# A nanobody interface on a Gemmatimonas Roadblock/LAMTOR2 domain protein

The site on this Roadblock/LAMTOR2 domain-containing protein from Gemmatimonas is largely helical, with leucines set among acidic, basic and other polar side chains. A binder must cover nonpolar surface without stripping water from nearby charges that it cannot pair. The binder here is a nanobody (VHH) of 118 residues, and both chains are numbered sequentially, without an antibody numbering scheme.

Target sequence: MATIRDLVNTLRRRDGVDAAVVLGRDGLLIDGTASDALDAEGLAAHVPPMALAAVEMGFAAQRGDFGLMVLEYSRGSVIVTSLSSDAFLLVLLQPEANLATLLYELRRHRAQLSALV

Starting nanobody: QVQLVETGGGLVQPGGSLKLSCAASGSSITDYVMGWYRQAPGKQRELVATMVLDLGIVSEDSVKGRFTISRDNAKNTVYLQMNSLKPEDTAVYYCNADEKTPSGRDYWGQGTQVTVSS

All structures and binding outcomes are computational predictions, not measurements. Each candidate carries substitutions in the nanobody and is compared with the working design, the best so far, which at first is the starting sequence.

## The CDR2 edge and the CDR3 polar contacts

The first candidate is L55V/D98N. In CDR2, L55 lies against target D6, L7 and T10, while D98 in CDR3 forms a salt bridge with target R108 and a hydrogen bond with H109. Introduced into the working design, the pair produces a predicted loss in binding and is dropped. V55 keeps the same neighbors, and N98 holds only a hydrogen bond to R108. Either the shorter nonpolar side chain or the missing charge could be responsible.

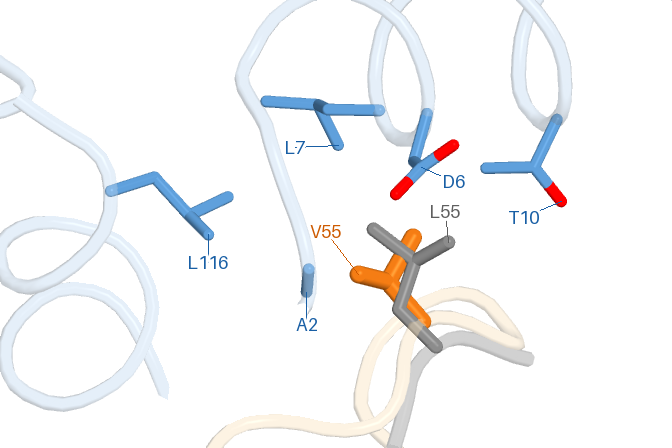
L55V near target D6, L7 and T10, with the old side chain gray, the new one orange and target residues blue. Only one of the repeated predictions is pictured each time, with dashes for its possible hydrogen bonds; a bond that most other predictions lack is treated as absent in the text.

E99S/K100I alters CDR3, where E99 grazes target Y104 and K100 rests on target T101 and E105, forming a salt bridge with the latter. What the pair produces is weaker predicted binding, so it is not kept. S99 remains marginal, and I100 only brushes target T101 and Y104. Losing a long, positive side chain beside E105 is a plausible cost.

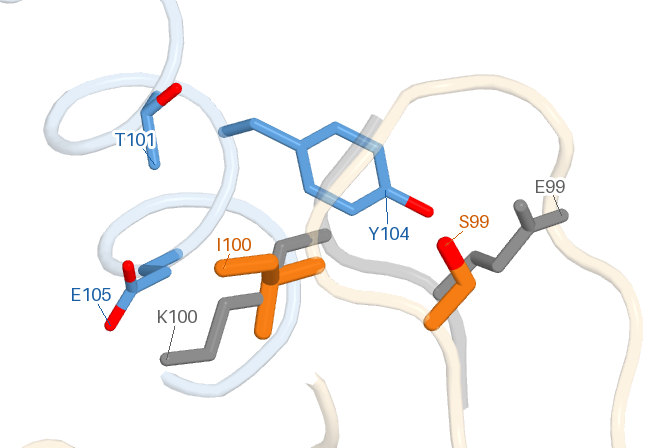
K100I and E99S beside target T101, Y104 and E105.

## The helical face around target E105 and H109

In V33T/L53F, the CDR1 valine contacts target H109. The CDR2 leucine meets target L11, E105 and L113, and its backbone hydrogen-bonds to T10. Following these substitutions, the target is predicted to be bound better, and the candidate becomes the working design. T33 stays on H109, while F53 keeps the leucine's contacts and adds target R14, L102 and L106. The ring may fill the space between the helices more completely, although its effect is not separated from that of T33. The gain comes despite nanobody K100 losing its salt bridge and its contact with target T101, and I57 losing target L113.

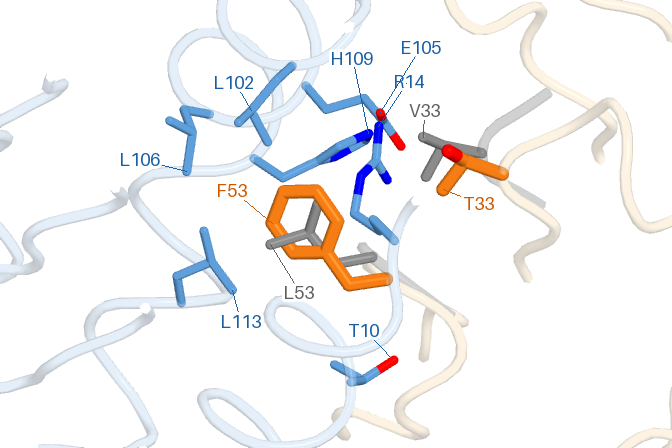
L53F and V33T with target T10, R14, L102, E105, L106, H109 and L113.

V52S/K100V replaces a CDR2 valine touching target H109 and L113, and the lysine still lying against E105. The predicted outcome, relative to the working design, is a large loss, and the pair is discarded. No reliable complex emerges, so new contacts cannot be assigned. A hydroxyl at 52 may suit its partly nonpolar surroundings poorly, and valine at 100 lacks lysine's reach and charge.

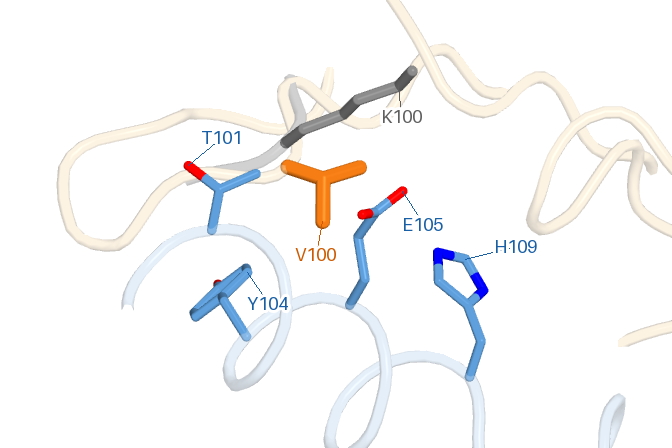
K100V near target T101, Y104, E105 and H109.

K100R/P102E changes the lysine on target E105 and a CDR3 proline on target Y104. The computed effect on binding is about neutral, and the working design stands. R100 forms a salt bridge with E105 and touches Y104, as E102 also does. Nanobody F53 gains contact with target L7, and D98 with Y104. Arginine appears to be an acceptable replacement for lysine, but the added contacts bring no net benefit.

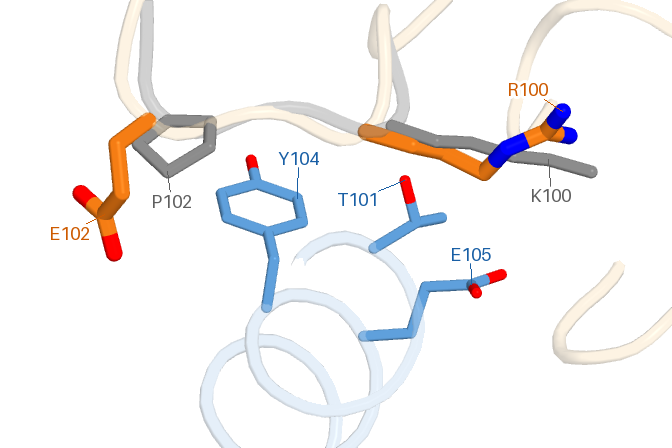
K100R and P102E beside target T101, Y104 and E105.

T33S/E99D shortens the threonine on target H109 and the glutamate at the fringe of Y104. Once both are made, the modelled interaction is roughly preserved, and neither is adopted. S33 hydrogen-bonds to H109, while D99 has no lasting target contact. Nanobody Y37 gains a hydrogen bond to target R108, and T50 replaces L47 against Q112. F53 gains target L7 but loses L106 and its backbone bond to T10. These exchanges seem to cancel.

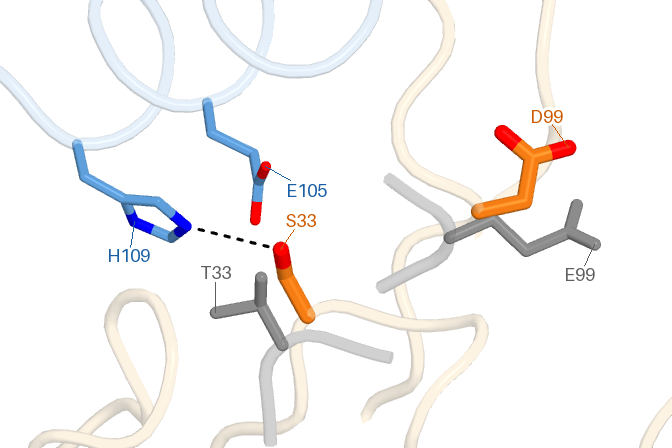
T33S and E99D near target E105 and H109.

In I57S/K100M, the CDR2 isoleucine covers target Q112 and L116, and the lysine lies along E105. Introduced together, the substitutions produce a large predicted loss and are rejected. The placement of the nanobody becomes uncertain. Serine gives up nonpolar surface, and methionine offers lysine's approximate length without its charge, so both may contribute.

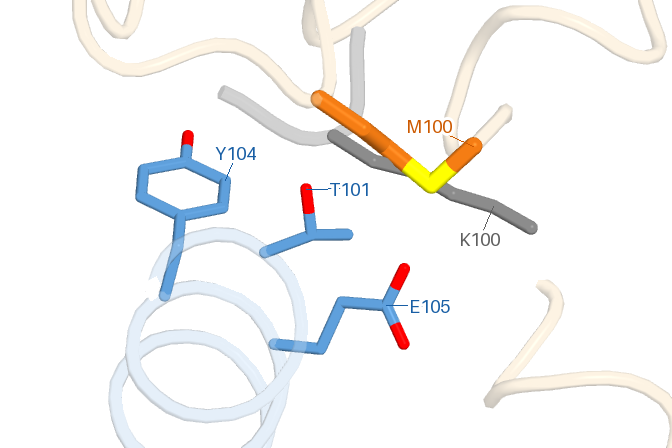
K100M beside target T101, Y104 and E105.

## CDR2 and its neighboring loops against the target helices

T33R/L55K puts positive charges in place of the threonine on target H109 and the leucine on D6, L7 and T10. What results is far weaker predicted binding, with no dependable bound structure, and the working design is retained. Arginine may be too large at 33 and would sit near the target's own R108. Lysine at 55 could in principle pair with D6, but would bring a charge against L7.

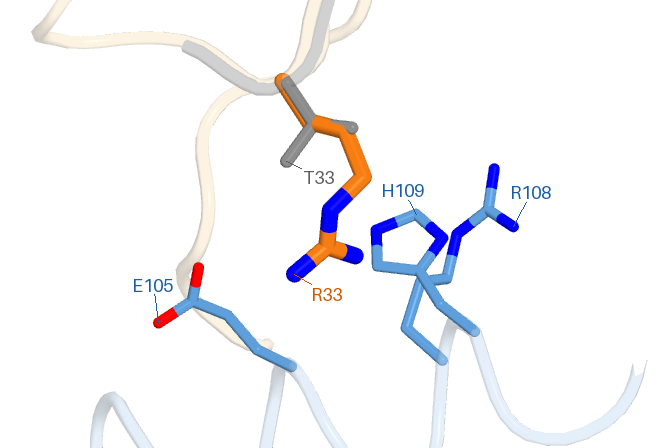
T33R, laid onto the earlier design's pose, with target E105, R108 and H109.

F53R/S59P replaces the ring seated among target L11, R14, L102, E105, L106 and L113, along with a CDR2 serine that skims Q112. Following this change, the target is expected to be bound much worse, and the candidate is set aside. Its binding mode is unresolved. A charge among leucines and close to R14 is a likely liability, although proline also restricts the backbone.

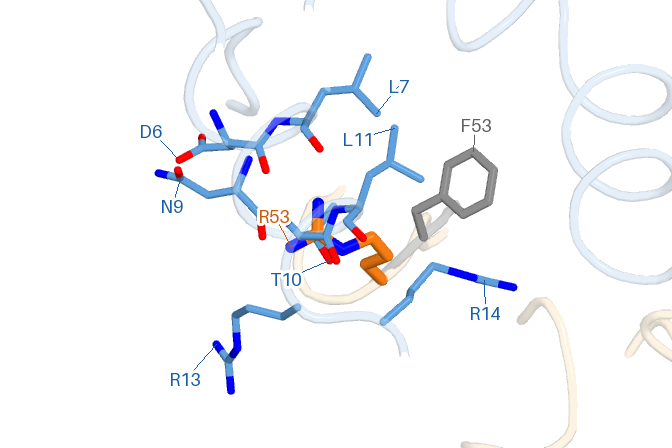
F53R, laid onto the earlier design's pose, near target L7, T10, L11, R13 and R14.

L55Y/T101D changes the leucine on target D6, L7 and T10 and a CDR3 threonine in faint contact with Y104. The predicted outcome is a large loss against the working design, and the pair is not carried forward. No credible arrangement of the chains is found. Tyrosine may be too bulky for the leucine's place, but this candidate alone cannot exclude the aspartate.

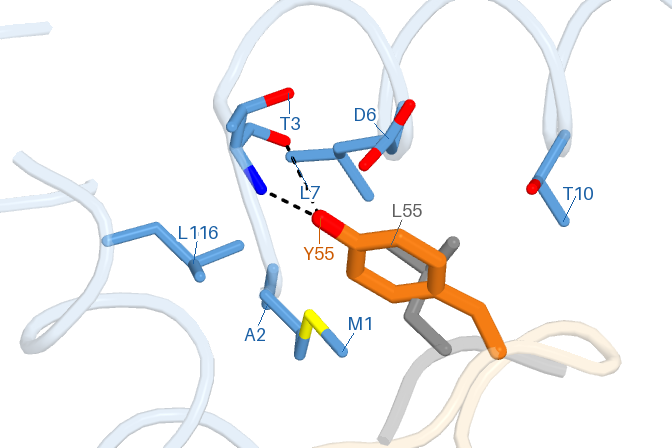
L55Y near target A2, D6, L7, T10 and L116.

F53L/D106E restores leucine in place of the ring between the target helices and lengthens a CDR3 aspartate that now only grazes target R108. The effect on predicted binding is about neutral, leaving the working design unchanged. L53 keeps the backbone bond to target T10, but its side chain meets only E105 and L113. Nanobody E106 forms a salt bridge with R108, and K100 regains its bridge with E105. These ion pairs may offset the reduced nonpolar contact.

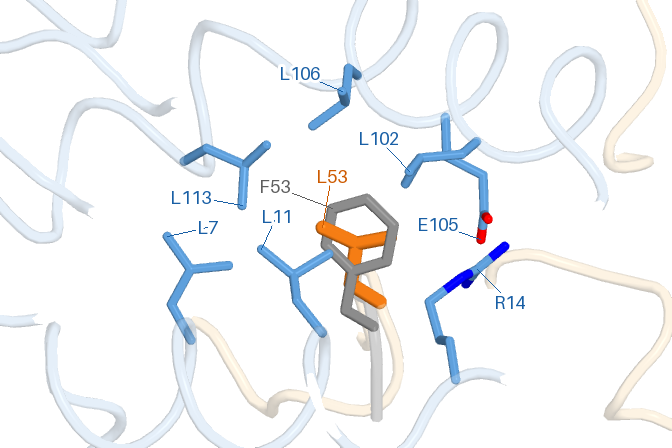
F53L among target L7, L11, R14, L102, E105, L106 and L113.

I57S/E99S replaces the isoleucine on target Q112 and L116 and the glutamate bordering Y104. Once both are made, the modelled interaction is undermined, and the candidate is dropped. The serines make only glancing contact, S57 with Q112 and S99 with Y104. Nanobody V52 gains Q112 and D106 bridges to R108, without making up the deficit. Lost coverage at 57 is a reasonable explanation, though E99S has also appeared in an earlier loss.

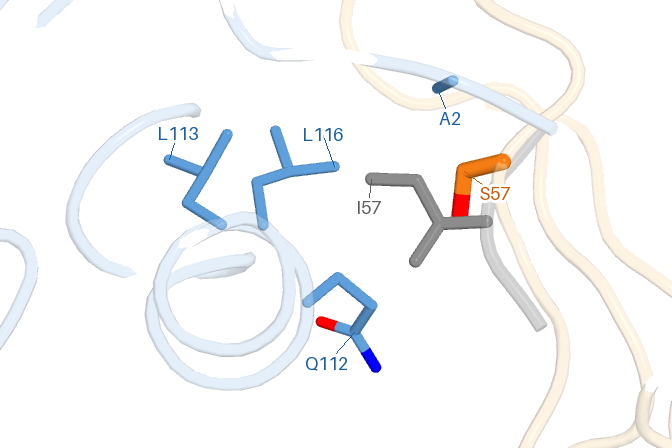
I57S beside target A2, Q112, L113 and L116.

F53Y/G56Y adds a hydroxyl to the ring among the target leucines and places a large side chain on a CDR2 glycine that lightly touches target A2. Introduced into the working design, the pair produces a large predicted loss and is discarded. The complex is too uncertain to interpret. The hydroxyl at 53 may be buried without a partner, or the loop may need glycine's flexibility at 56.

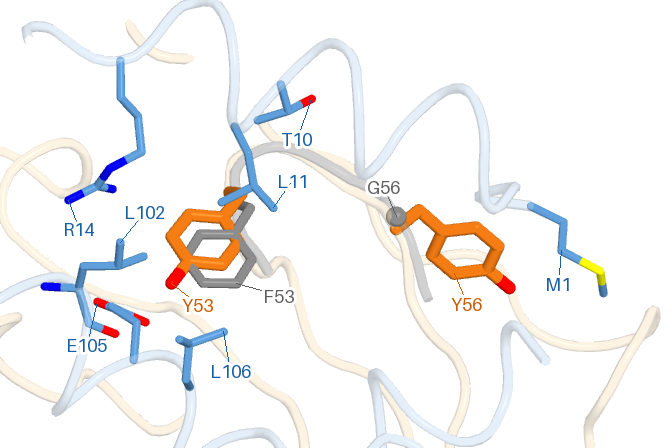
F53Y and G56Y with target M1, T10, L11, R14, L102, E105 and L106.

## The rim and center of the interface

S59P/T101D combines substitutions at two peripheral residues, the serine near target Q112 and the threonine near Y104. What the pair produces is tighter predicted binding, and it enters the working design. P59 has no persistent target contact and D101 only brushes Y104, so contacts do not explain the gain. Loop conformation or overall charge might be involved. The result also points to F53R and L55Y as the likely sources of the earlier losses involving these substitutions.

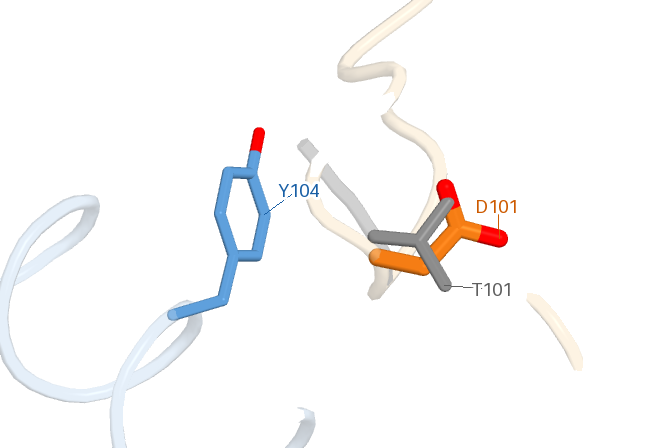
T101D beside target Y104.

F53H/D101M replaces the phenylalanine among the target leucines and the new aspartate at the edge of Y104. Following these substitutions, the target is predicted to be bound much worse, and they are not kept. No trustworthy complex is obtained. Histidine is aromatic but polar, and probably suits these surroundings less well than phenylalanine or leucine. Removing D101 may add to the loss.

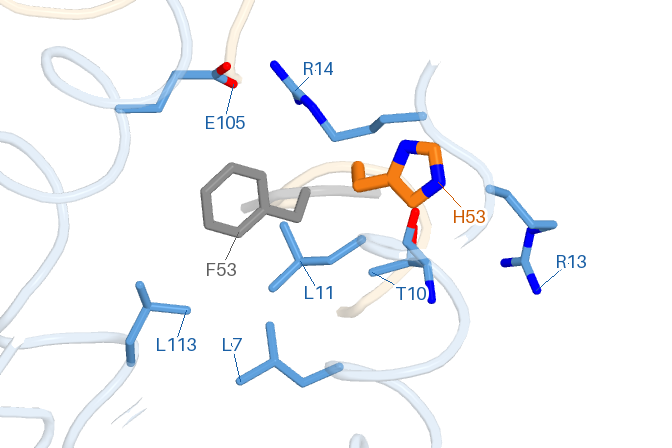
F53H, laid onto the earlier design's pose, near target L7, T10, L11, R14, E105 and L113.

In T33S/K100Y, the threonine both rests on and hydrogen-bonds to target H109, and the lysine contacts E105. The computed outcome is a large loss in binding with no well-defined complex, so the working design stands. Because serine at 33 was tolerated earlier, tyrosine is the stronger suspect. Every candidate with an uncharged residue at 100 has fared worse, though always alongside another substitution.

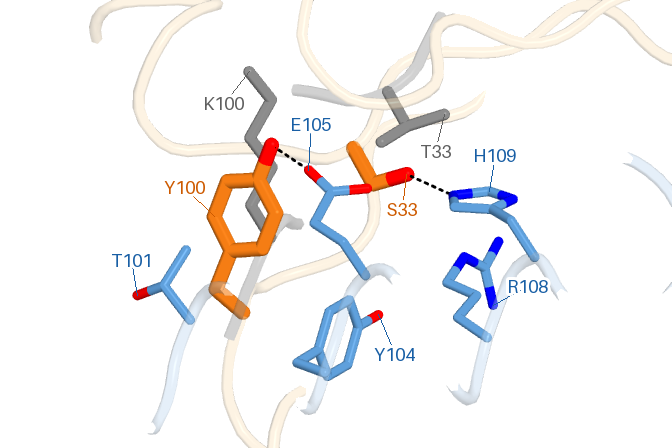
K100Y and T33S near target T101, Y104, E105, R108 and H109.

V52A/D98N trims the valine on target H109 and L113 and neutralizes the aspartate paired with R108. The predicted effect on binding is favorable, and this becomes the working design. A52 touches only H109, while N98 lies against and hydrogen-bonds to both Y104 and R108. Nanobody F53 gains target H109 and loses L102, and P59 now meets Q112. The smaller alanine may let the surfaces settle differently. Since D98N also appeared in a loss with L55V, its value may depend on context.

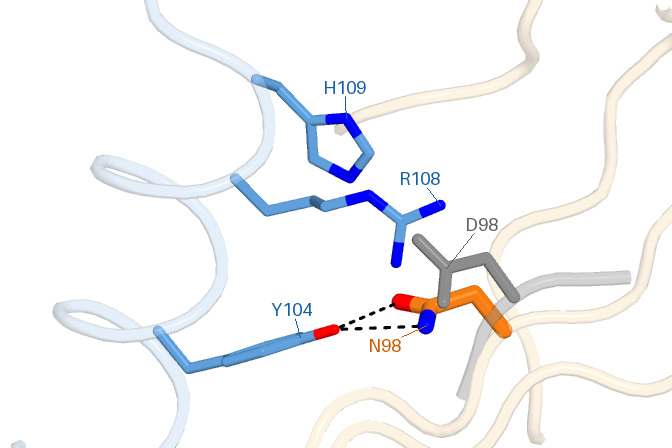
D98N with target Y104, R108 and H109.

F53W/N98Q enlarges both the ring on target L11, E105, L106, H109 and L113 and the amide bonded to Y104 and R108. Once both are made, the predicted interaction is severely undermined, and the candidate is rejected. No convincing bound structure remains. Tryptophan may exceed the available space, and glutamine's extra methylene may carry the amide past its partners.

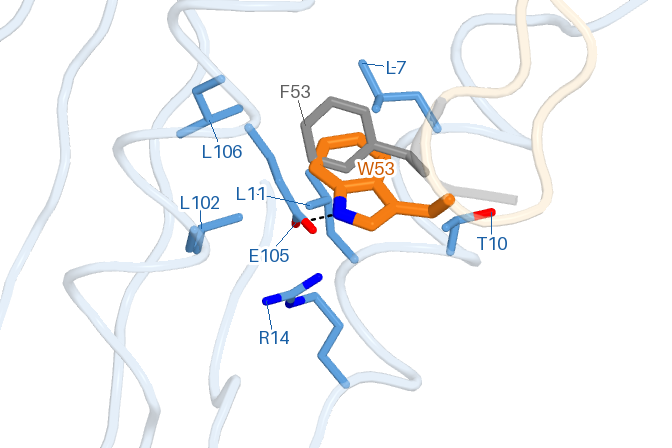
F53W among target L7, T10, L11, R14, L102, E105 and L106.

## The assembled interface

The best design overall carries V33T/V52A/L53F/S59P/D98N/T101D. It is predicted to bind far better than the starting nanobody, and its interface is modelled with confidence.

Final nanobody: QVQLVETGGGLVQPGGSLKLSCAASGSSITDYTMGWYRQAPGKQRELVATMAFDLGIVPEDSVKGRFTISRDNAKNTVYLQMNSLKPEDTAVYYCNANEKDPSGRDYWGQGTQVTVSS

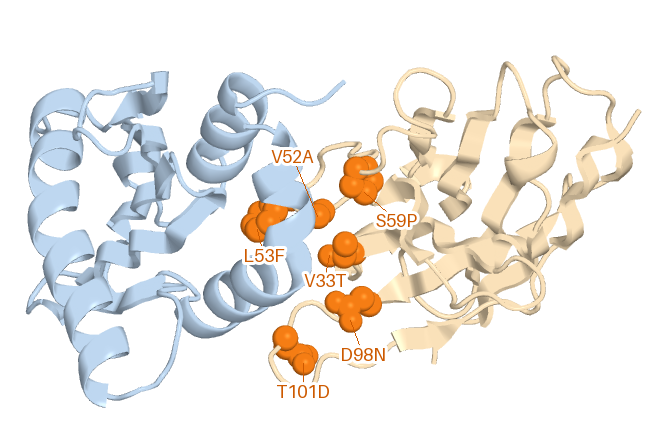
The final complex, with the target pale blue, the nanobody pale orange and side chains that differ from the start shown as orange spheres.

All substitutions were tested in pairs, so preferences at single positions remain inferences. The predictions favor a nonpolar CDR2 centered on position 53, whose backbone hydrogen-bonds to target T10. Phenylalanine there covers target L11, E105, L106, H109 and L113, and leucine is a workable alternative. Nanobody L55 suits target D6, L7 and T10, while I57 joins L47, T50 and P59 around target Q112. Small residues, threonine at 33 and alanine at 52, fit against target H109.

In CDR3, the predictions favor asparagine at 98 against target Y104 and R108, at least alongside A52, and an acidic residue at 106 to pair with R108. Nanobody P102 rests on target A100. Lysine or arginine is preferred at 100, although K100 makes no notable contact in the final model. P59 and D101 are favored together for reasons the contacts leave unclear.

The predictions argue against charged, polar or oversized side chains at 53, replacing L55, serine at 52 or 57, arginine at 33, and removing the positive charge at 100.